The binder covers a largely helical surface of a DoxX family protein from the Terrabacteria group. Phenylalanines and aliphatic side chains make the middle of this surface hydrophobic. A pair of arginines marks one edge, and a cluster of lysine, glutamate and arginine marks another.

Target sequence: MNFQKNGLSTVLSAMGVLHFVKAKTFESIVPPQLPGPARFYNFASGLWEIATGALLRRRATRGFGGASAFALFAAVWPANMYHAWIERKAGWPKKLYHIIRQPLQVLLMMYAWNIAKHEA

Starting design, an 85-residue minibinder: PSLVDKYAEFLAADGEDDVLDAGIALLREASRAMKEKIIEYDVEALRKANGPGSVSDEEVAAFVEEVKQSPDYRFAAGVESFLAQ

Every structure here is predicted, and every binding outcome is inferred from those models, with nothing measured. Each mutant is built on and compared with the baseline, the best design so far.

## Mutant 1: A30L, D42N, D72Y

Together, A30L, D42N and D72Y are predicted to weaken binding greatly. In the baseline, binder D42 and D72 form salt bridges with target R39, while A30 sits against target F20. The mutant cannot be placed reliably, so lost charge pairing and crowding by leucine are only possible explanations.

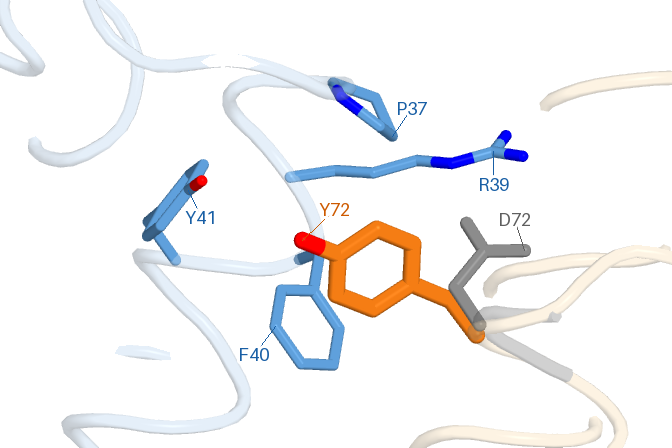
D72Y, overlaid on the baseline pose near target P37, R39, F40 and Y41, with the old side chain gray, the new one orange and target residues blue. Each close-up shows one of several predicted models, with close polar atoms joined by dashes; the discussion ignores those that don't recur across predictions.

## Mutant 2: L20E, Y41Q

L20E with Y41Q is predicted to strengthen binding, and both mutations, in helix 2, enter the baseline. Glutamate keeps leucine's contact with target R58 and adds a salt bridge. Glutamine gives up tyrosine's broad packing but still hydrogen-bonds to target E27. Polar side chains plausibly suit these charged edges, though neither mutation can be credited alone.

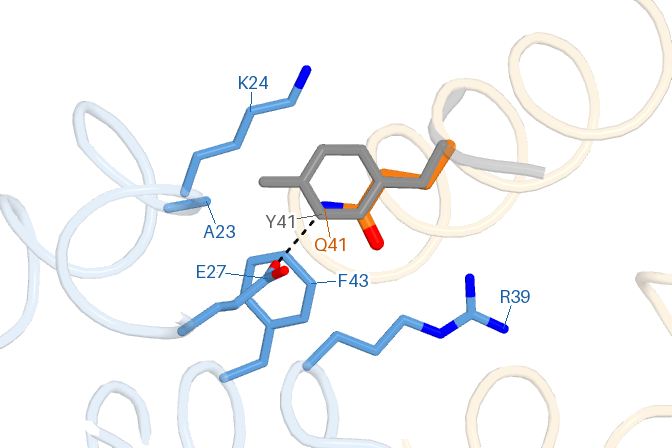
Y41Q beside target K24, E27, R39 and F43.

## Mutant 3: A13G, E20R, E44Q

The prediction for A13G, E20R and E44Q is weaker binding. Arginine replaces the salt bridge to target R58 with a nearby like charge, which may repel it. Glycine preserves the loop's backbone hydrogen bond to target R57 but may add flexibility. Binder position 44 has no stable contact before or after.

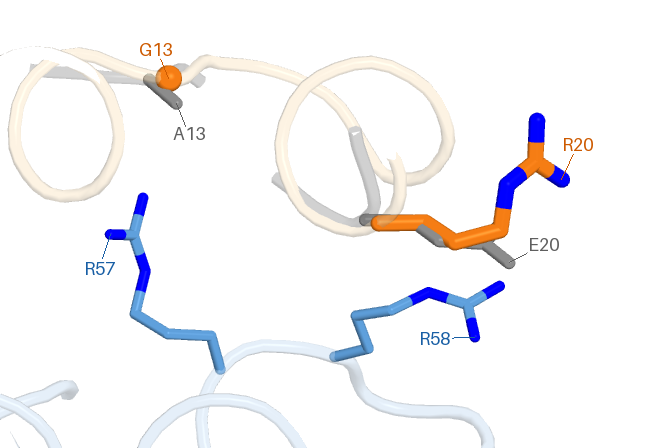
E20R and A13G with target R57 and R58.

## Mutant 4: Y7L, Q41R

Combining Y7L and Q41R is predicted to weaken binding. In helix 1, leucine still lies against target S13, A14 and V17 but lacks tyrosine's hydrogen bond to the target T10 backbone. Arginine reaches target K24 and forms a salt bridge with E27, yet its charge may sit poorly near target K24 and R39.

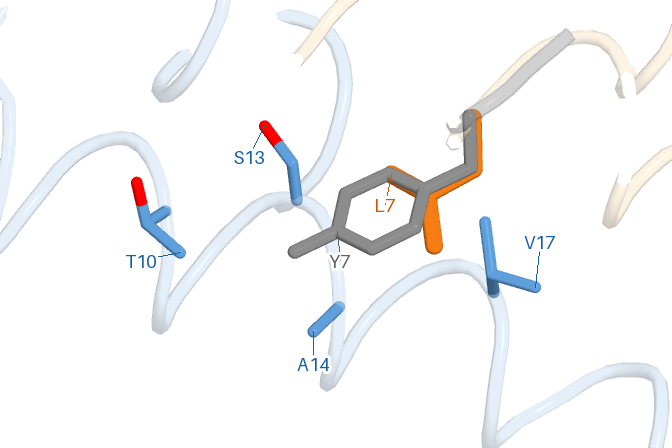
Y7L against target T10, S13, A14 and V17.

## Mutant 5: P1S, S31A, A76G

P1S, S31A and A76G are predicted to strengthen binding, so all three join L20E and Y41Q in the baseline. Binder positions 1 and 76 have no lasting target contact, and position 31 only grazes target L47 in either form. Binder I38 gains contact with target F43, but the contacts do not clearly explain the improvement.

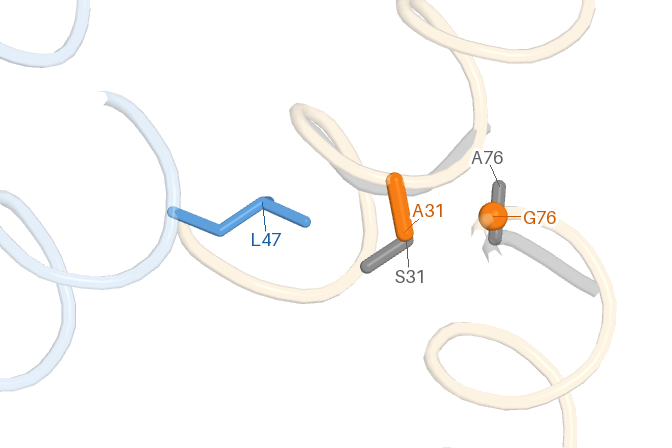
S31A and A76G, shown with target L47.

## Mutant 6: F10L, Q41L, D42E

Binding is predicted to weaken sharply with F10L, Q41L and D42E. Binder L10 retains a backbone hydrogen bond but loses the ring's packing against target S13, A54 and R57. In this baseline, Q41 hydrogen-bonds to target E27 and R39, which leucine's side chain cannot do. Binder E42 still pairs with R39, while binder D72 no longer does.

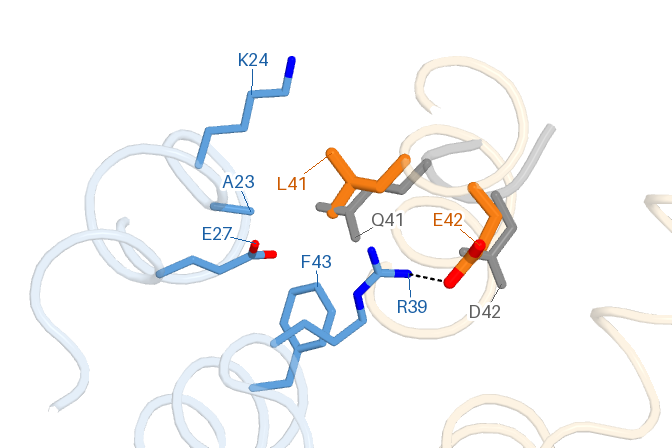
Q41L and D42E near target K24, E27, R39 and F43.

## Mutant 7: E20L, M34Y, Q41D

E20L, M34Y and Q41D are predicted to weaken binding substantially. Tyrosine keeps methionine's contact with target F43 and extends to target F20. However, leucine removes the salt bridge to target R58, and the short aspartate loses glutamine's hydrogen bonds. These polar losses may outweigh the added packing.

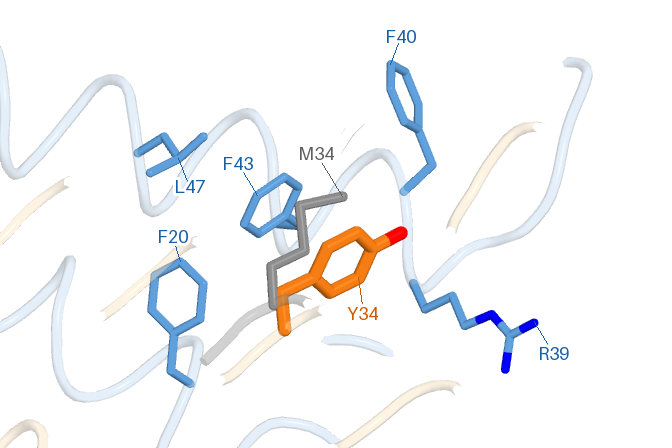
M34Y among target F20, F40, F43 and L47.

## Mutant 8: L3E, A13T

L3E plus A13T gives much weaker predicted binding. Binder L3 normally rests on target V17 and F20, a hydrophobic patch likely to disfavor a charge. Branched threonine might also disturb the loop that meets target R57. With no dependable model of this complex, both ideas remain tentative.

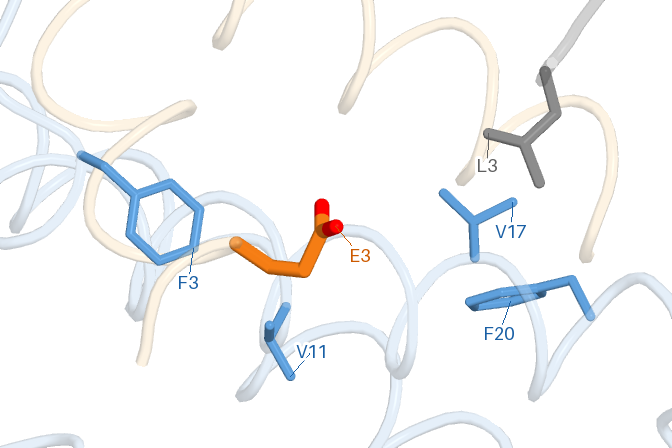
L3E, overlaid on the baseline pose near target V17 and F20.

## Mutant 9: E16Q, F75H

The pair E16Q and F75H is predicted to weaken binding. Glutamine keeps the hydrogen bond to the target R59 backbone but, being neutral, loses the salt bridge to R58. In helix 4, histidine fails to maintain phenylalanine's contact with target F40. Either loss could matter.

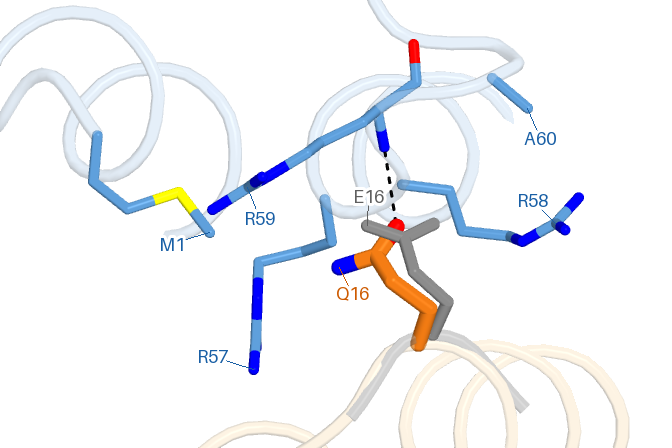
E16Q beside target R57, R58, R59 and A60.

## Mutant 10: E20K, K37Y

E20K and K37Y leave predicted binding about the same and are not carried forward. Binder K20 still touches target R58, without the salt bridge. Tyrosine retains contact with target F43, reaches A23 and hydrogen-bonds to E27. A gain at one edge may offset a loss at the other, or both effects may be small.

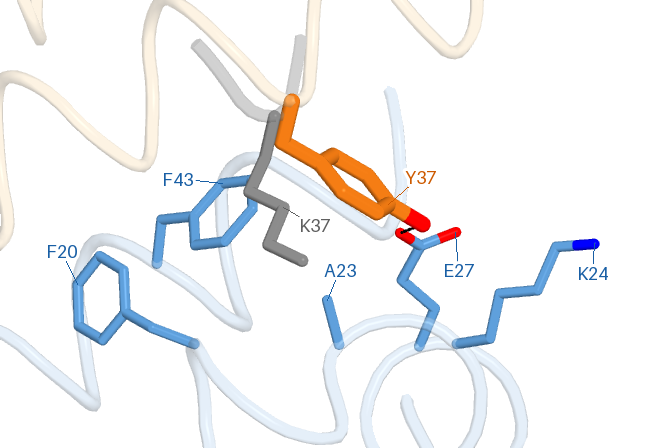
K37Y with target A23, E27 and F43.

## Mutant 11: F10I, A33Y, D42Y

F10I, A33Y and D42Y are predicted to weaken binding severely. Isoleucine only brushes the site that F10 filled, and nearby binder L11, A13 and E16 lose contacts too, suggesting that the ring helps seat this region. D42Y removes a salt bridge to target R39. Closer packing of binder Y33 against target F20 apparently cannot compensate.

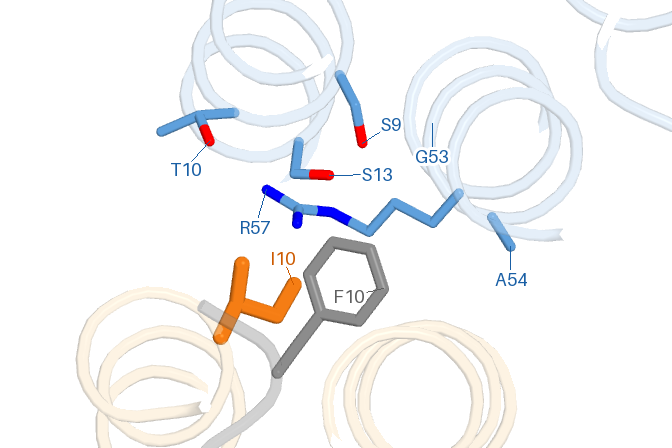
F10I facing target S13, A54 and R57.

## Mutant 12: Y7L, V19I

With Y7L and V19I, predicted binding is essentially unchanged, and the baseline stays. Leucine again keeps the packing and loses the hydrogen bond to target T10, while isoleucine extends valine's contact from target R57 to R58. That hydrogen bond seems dispensable here, which casts suspicion on Q41R in mutant 4 without isolating it.

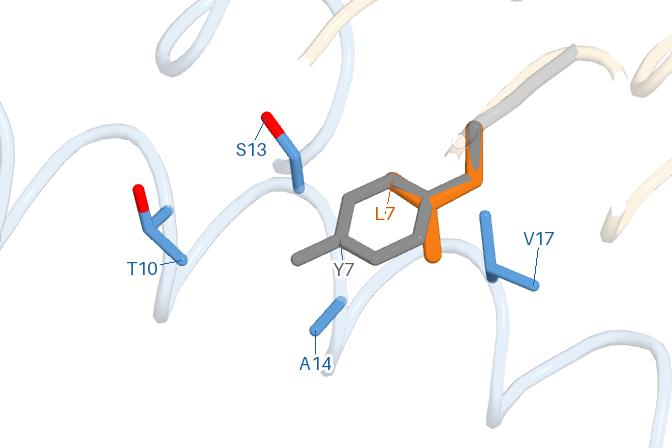
Y7L alongside target T10, S13, A14 and V17.

## Mutant 13: E16Y, A30K

Introducing E16Y and A30K is predicted to weaken binding greatly. Tyrosine cannot reproduce glutamate's salt bridge to target R58, and lysine puts a long, charged side chain where alanine met target F20. The mutant's placement is uncertain, so this reasoning rests on the baseline structure.

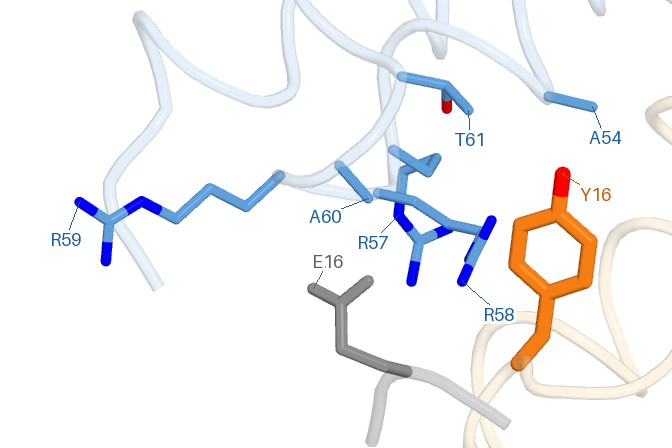
E16Y, overlaid on the baseline pose near target R57, R58 and R59.

## Mutant 14: L11H, Q41T

L11H and Q41T lead to weaker predicted binding. Histidine only skims target T10, where leucine was packed, and threonine makes no consistent target contact. Although polar, threonine is probably too short to reach target E27 and R39 as glutamine does.

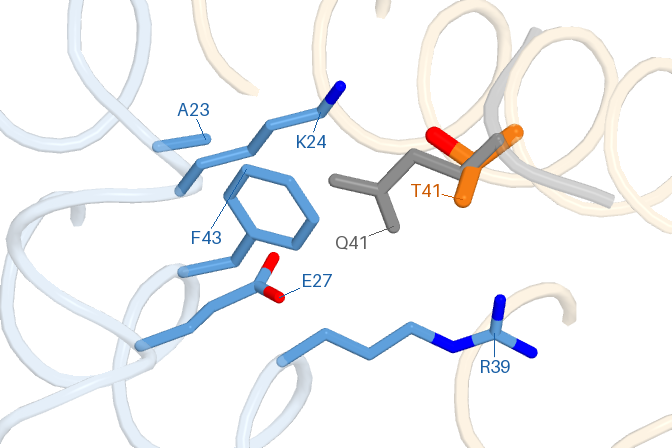
Q41T with target K24, E27 and R39.

## Mutant 15: L3A, E20D, A30L

L3A, E20D and A30L are predicted to weaken binding. Alanine gives up most of binder L3's contact with target V17 and F20, though the new L30 touches both, as well as target I50. Aspartate preserves a salt bridge to target R58, but binder E16 loses its own. Even a conservative swap may unsettle a shared partner.

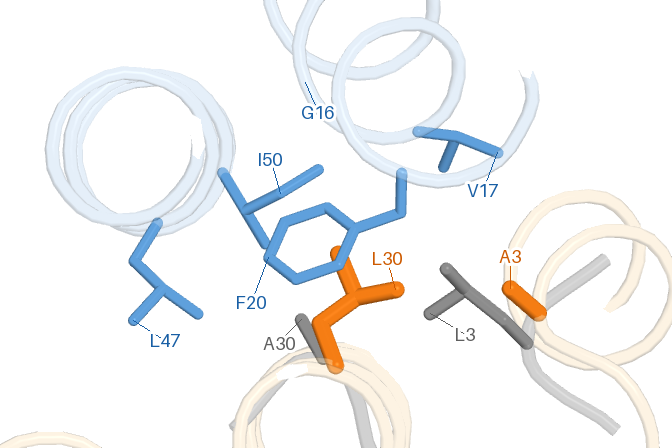
A30L and L3A around target V17, F20 and I50.

## Mutant 16: V19D, M34Y, Q41D

A large drop in predicted binding follows V19D, M34Y and Q41D. Binder D19 loses valine's contact with target R57, and binder A13 and E16 lose interactions with the same arginine pair. Binder D41 brings negative charge close to target E27, probably causing repulsion. Tyrosine simply keeps methionine's contact with target F43.

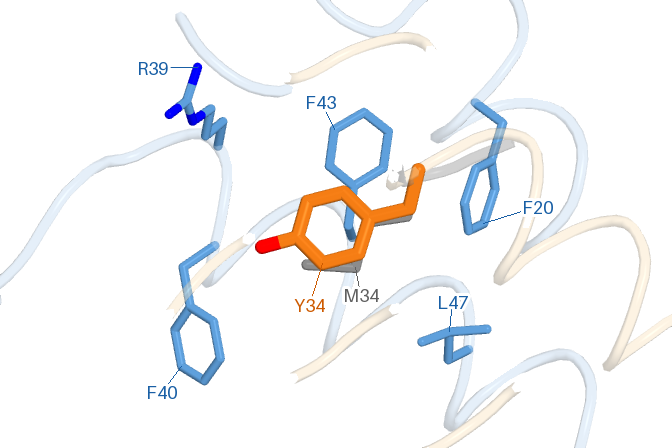
M34Y near target F20, F40 and F43.

## Mutant 17: Y7H, E16Y, Q41H

Y7H, E16Y and Q41H together are predicted to weaken binding. Binder H7 stays packed and trades the hydrogen bond to target T10 for bonds to S13 and A14. The likelier costs lie elsewhere: Y16 touches target R58 without a salt bridge, and H41 hardly reaches target E27 and R39.

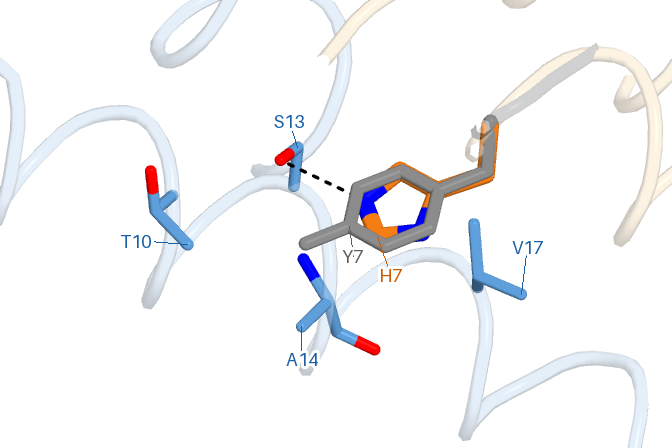
Y7H next to target T10, S13, A14 and V17.

## Mutant 18: M34F, Q41W, V79I

M34F, Q41W and V79I are predicted to weaken binding sharply. Phenylalanine spreads from target F43 onto F40, A44 and L47, and tryptophan covers the charged cluster, while position 79 loses its faint touch on target L47. Broader contact is therefore no guarantee of improvement. Tryptophan loses glutamine's hydrogen bonds and may shield target charges from water without satisfying them.

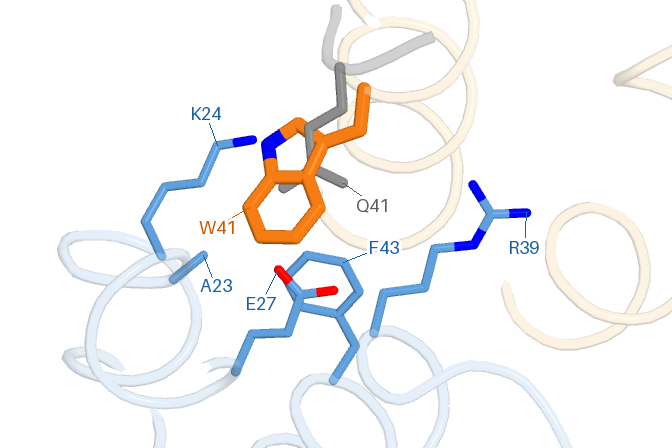
Q41W against target A23, K24, E27, R39 and F43.

## Mutant 19: K37N, I38N, Q41F

For K37N, I38N and Q41F, the prediction is far weaker binding. In the baseline, binder K37 and I38 both lean on target F43. Short, polar asparagines would probably cover that ring poorly, and phenylalanine cannot replace glutamine's hydrogen bonds. No trustworthy bound arrangement emerges to confirm this.

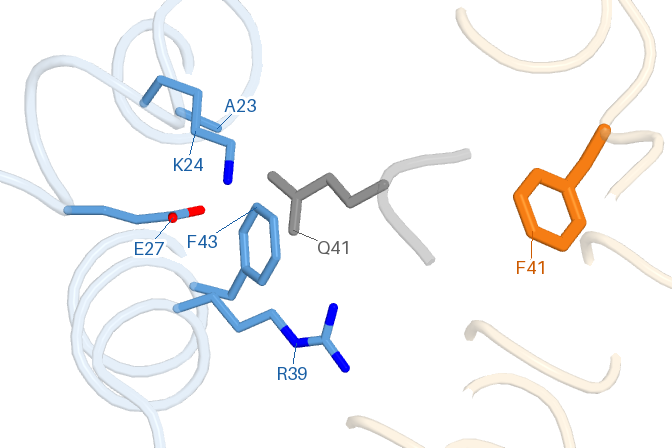
Q41F, overlaid on the baseline pose near target K24, E27, R39 and F43.

## What the predictions favor

The best design is mutant 5, carrying P1S, L20E, S31A, Y41Q and A76G. Its interface is modelled with confidence, and it is predicted to bind far more strongly than the starting design.

Final sequence: SSLVDKYAEFLAADGEDDVEDAGIALLREAARAMKEKIIEQDVEALRKANGPGSVSDEEVAAFVEEVKQSPDYRFGAGVESFLAQ

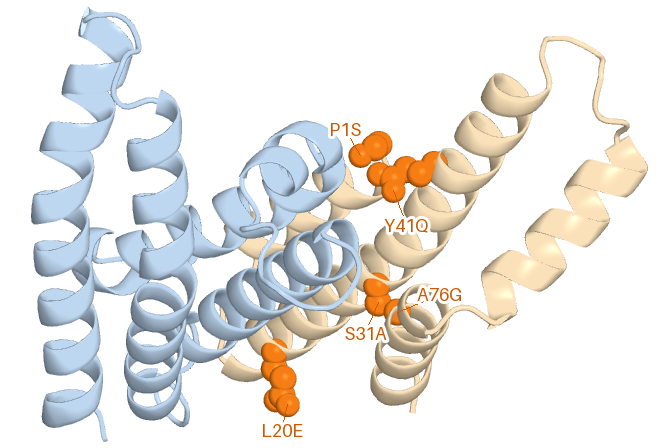
The final complex, with the target pale blue, the binder pale orange and side chains that differ from the start as orange spheres.

Because mutations always came in groups, preferences at single positions are inferences. Across the target's hydrophobic middle, the predictions favor nonpolar binder residues: L3 and a small A30 at target F20, M34 and I38 at target F43, and F75 at target F40. Near target R57 they favor an aromatic F10 and an aliphatic residue at position 19. Binder position 7 can take leucine, at least alongside V19I.

At the edges, the predictions favor acidic binder residues facing target arginines: E16 and, less strictly, E20 at R58, and D42 and D72 at R39. Binder position 41 does best with glutamine, which is neutral and long enough to hydrogen-bond to both target E27 and R39; every mutant replacing it has weaker predicted binding. The changes to avoid are putting charge on the hydrophobic patch, stripping the arginines of their acidic partners, and trading the hydrogen bonds at position 41 for bulk.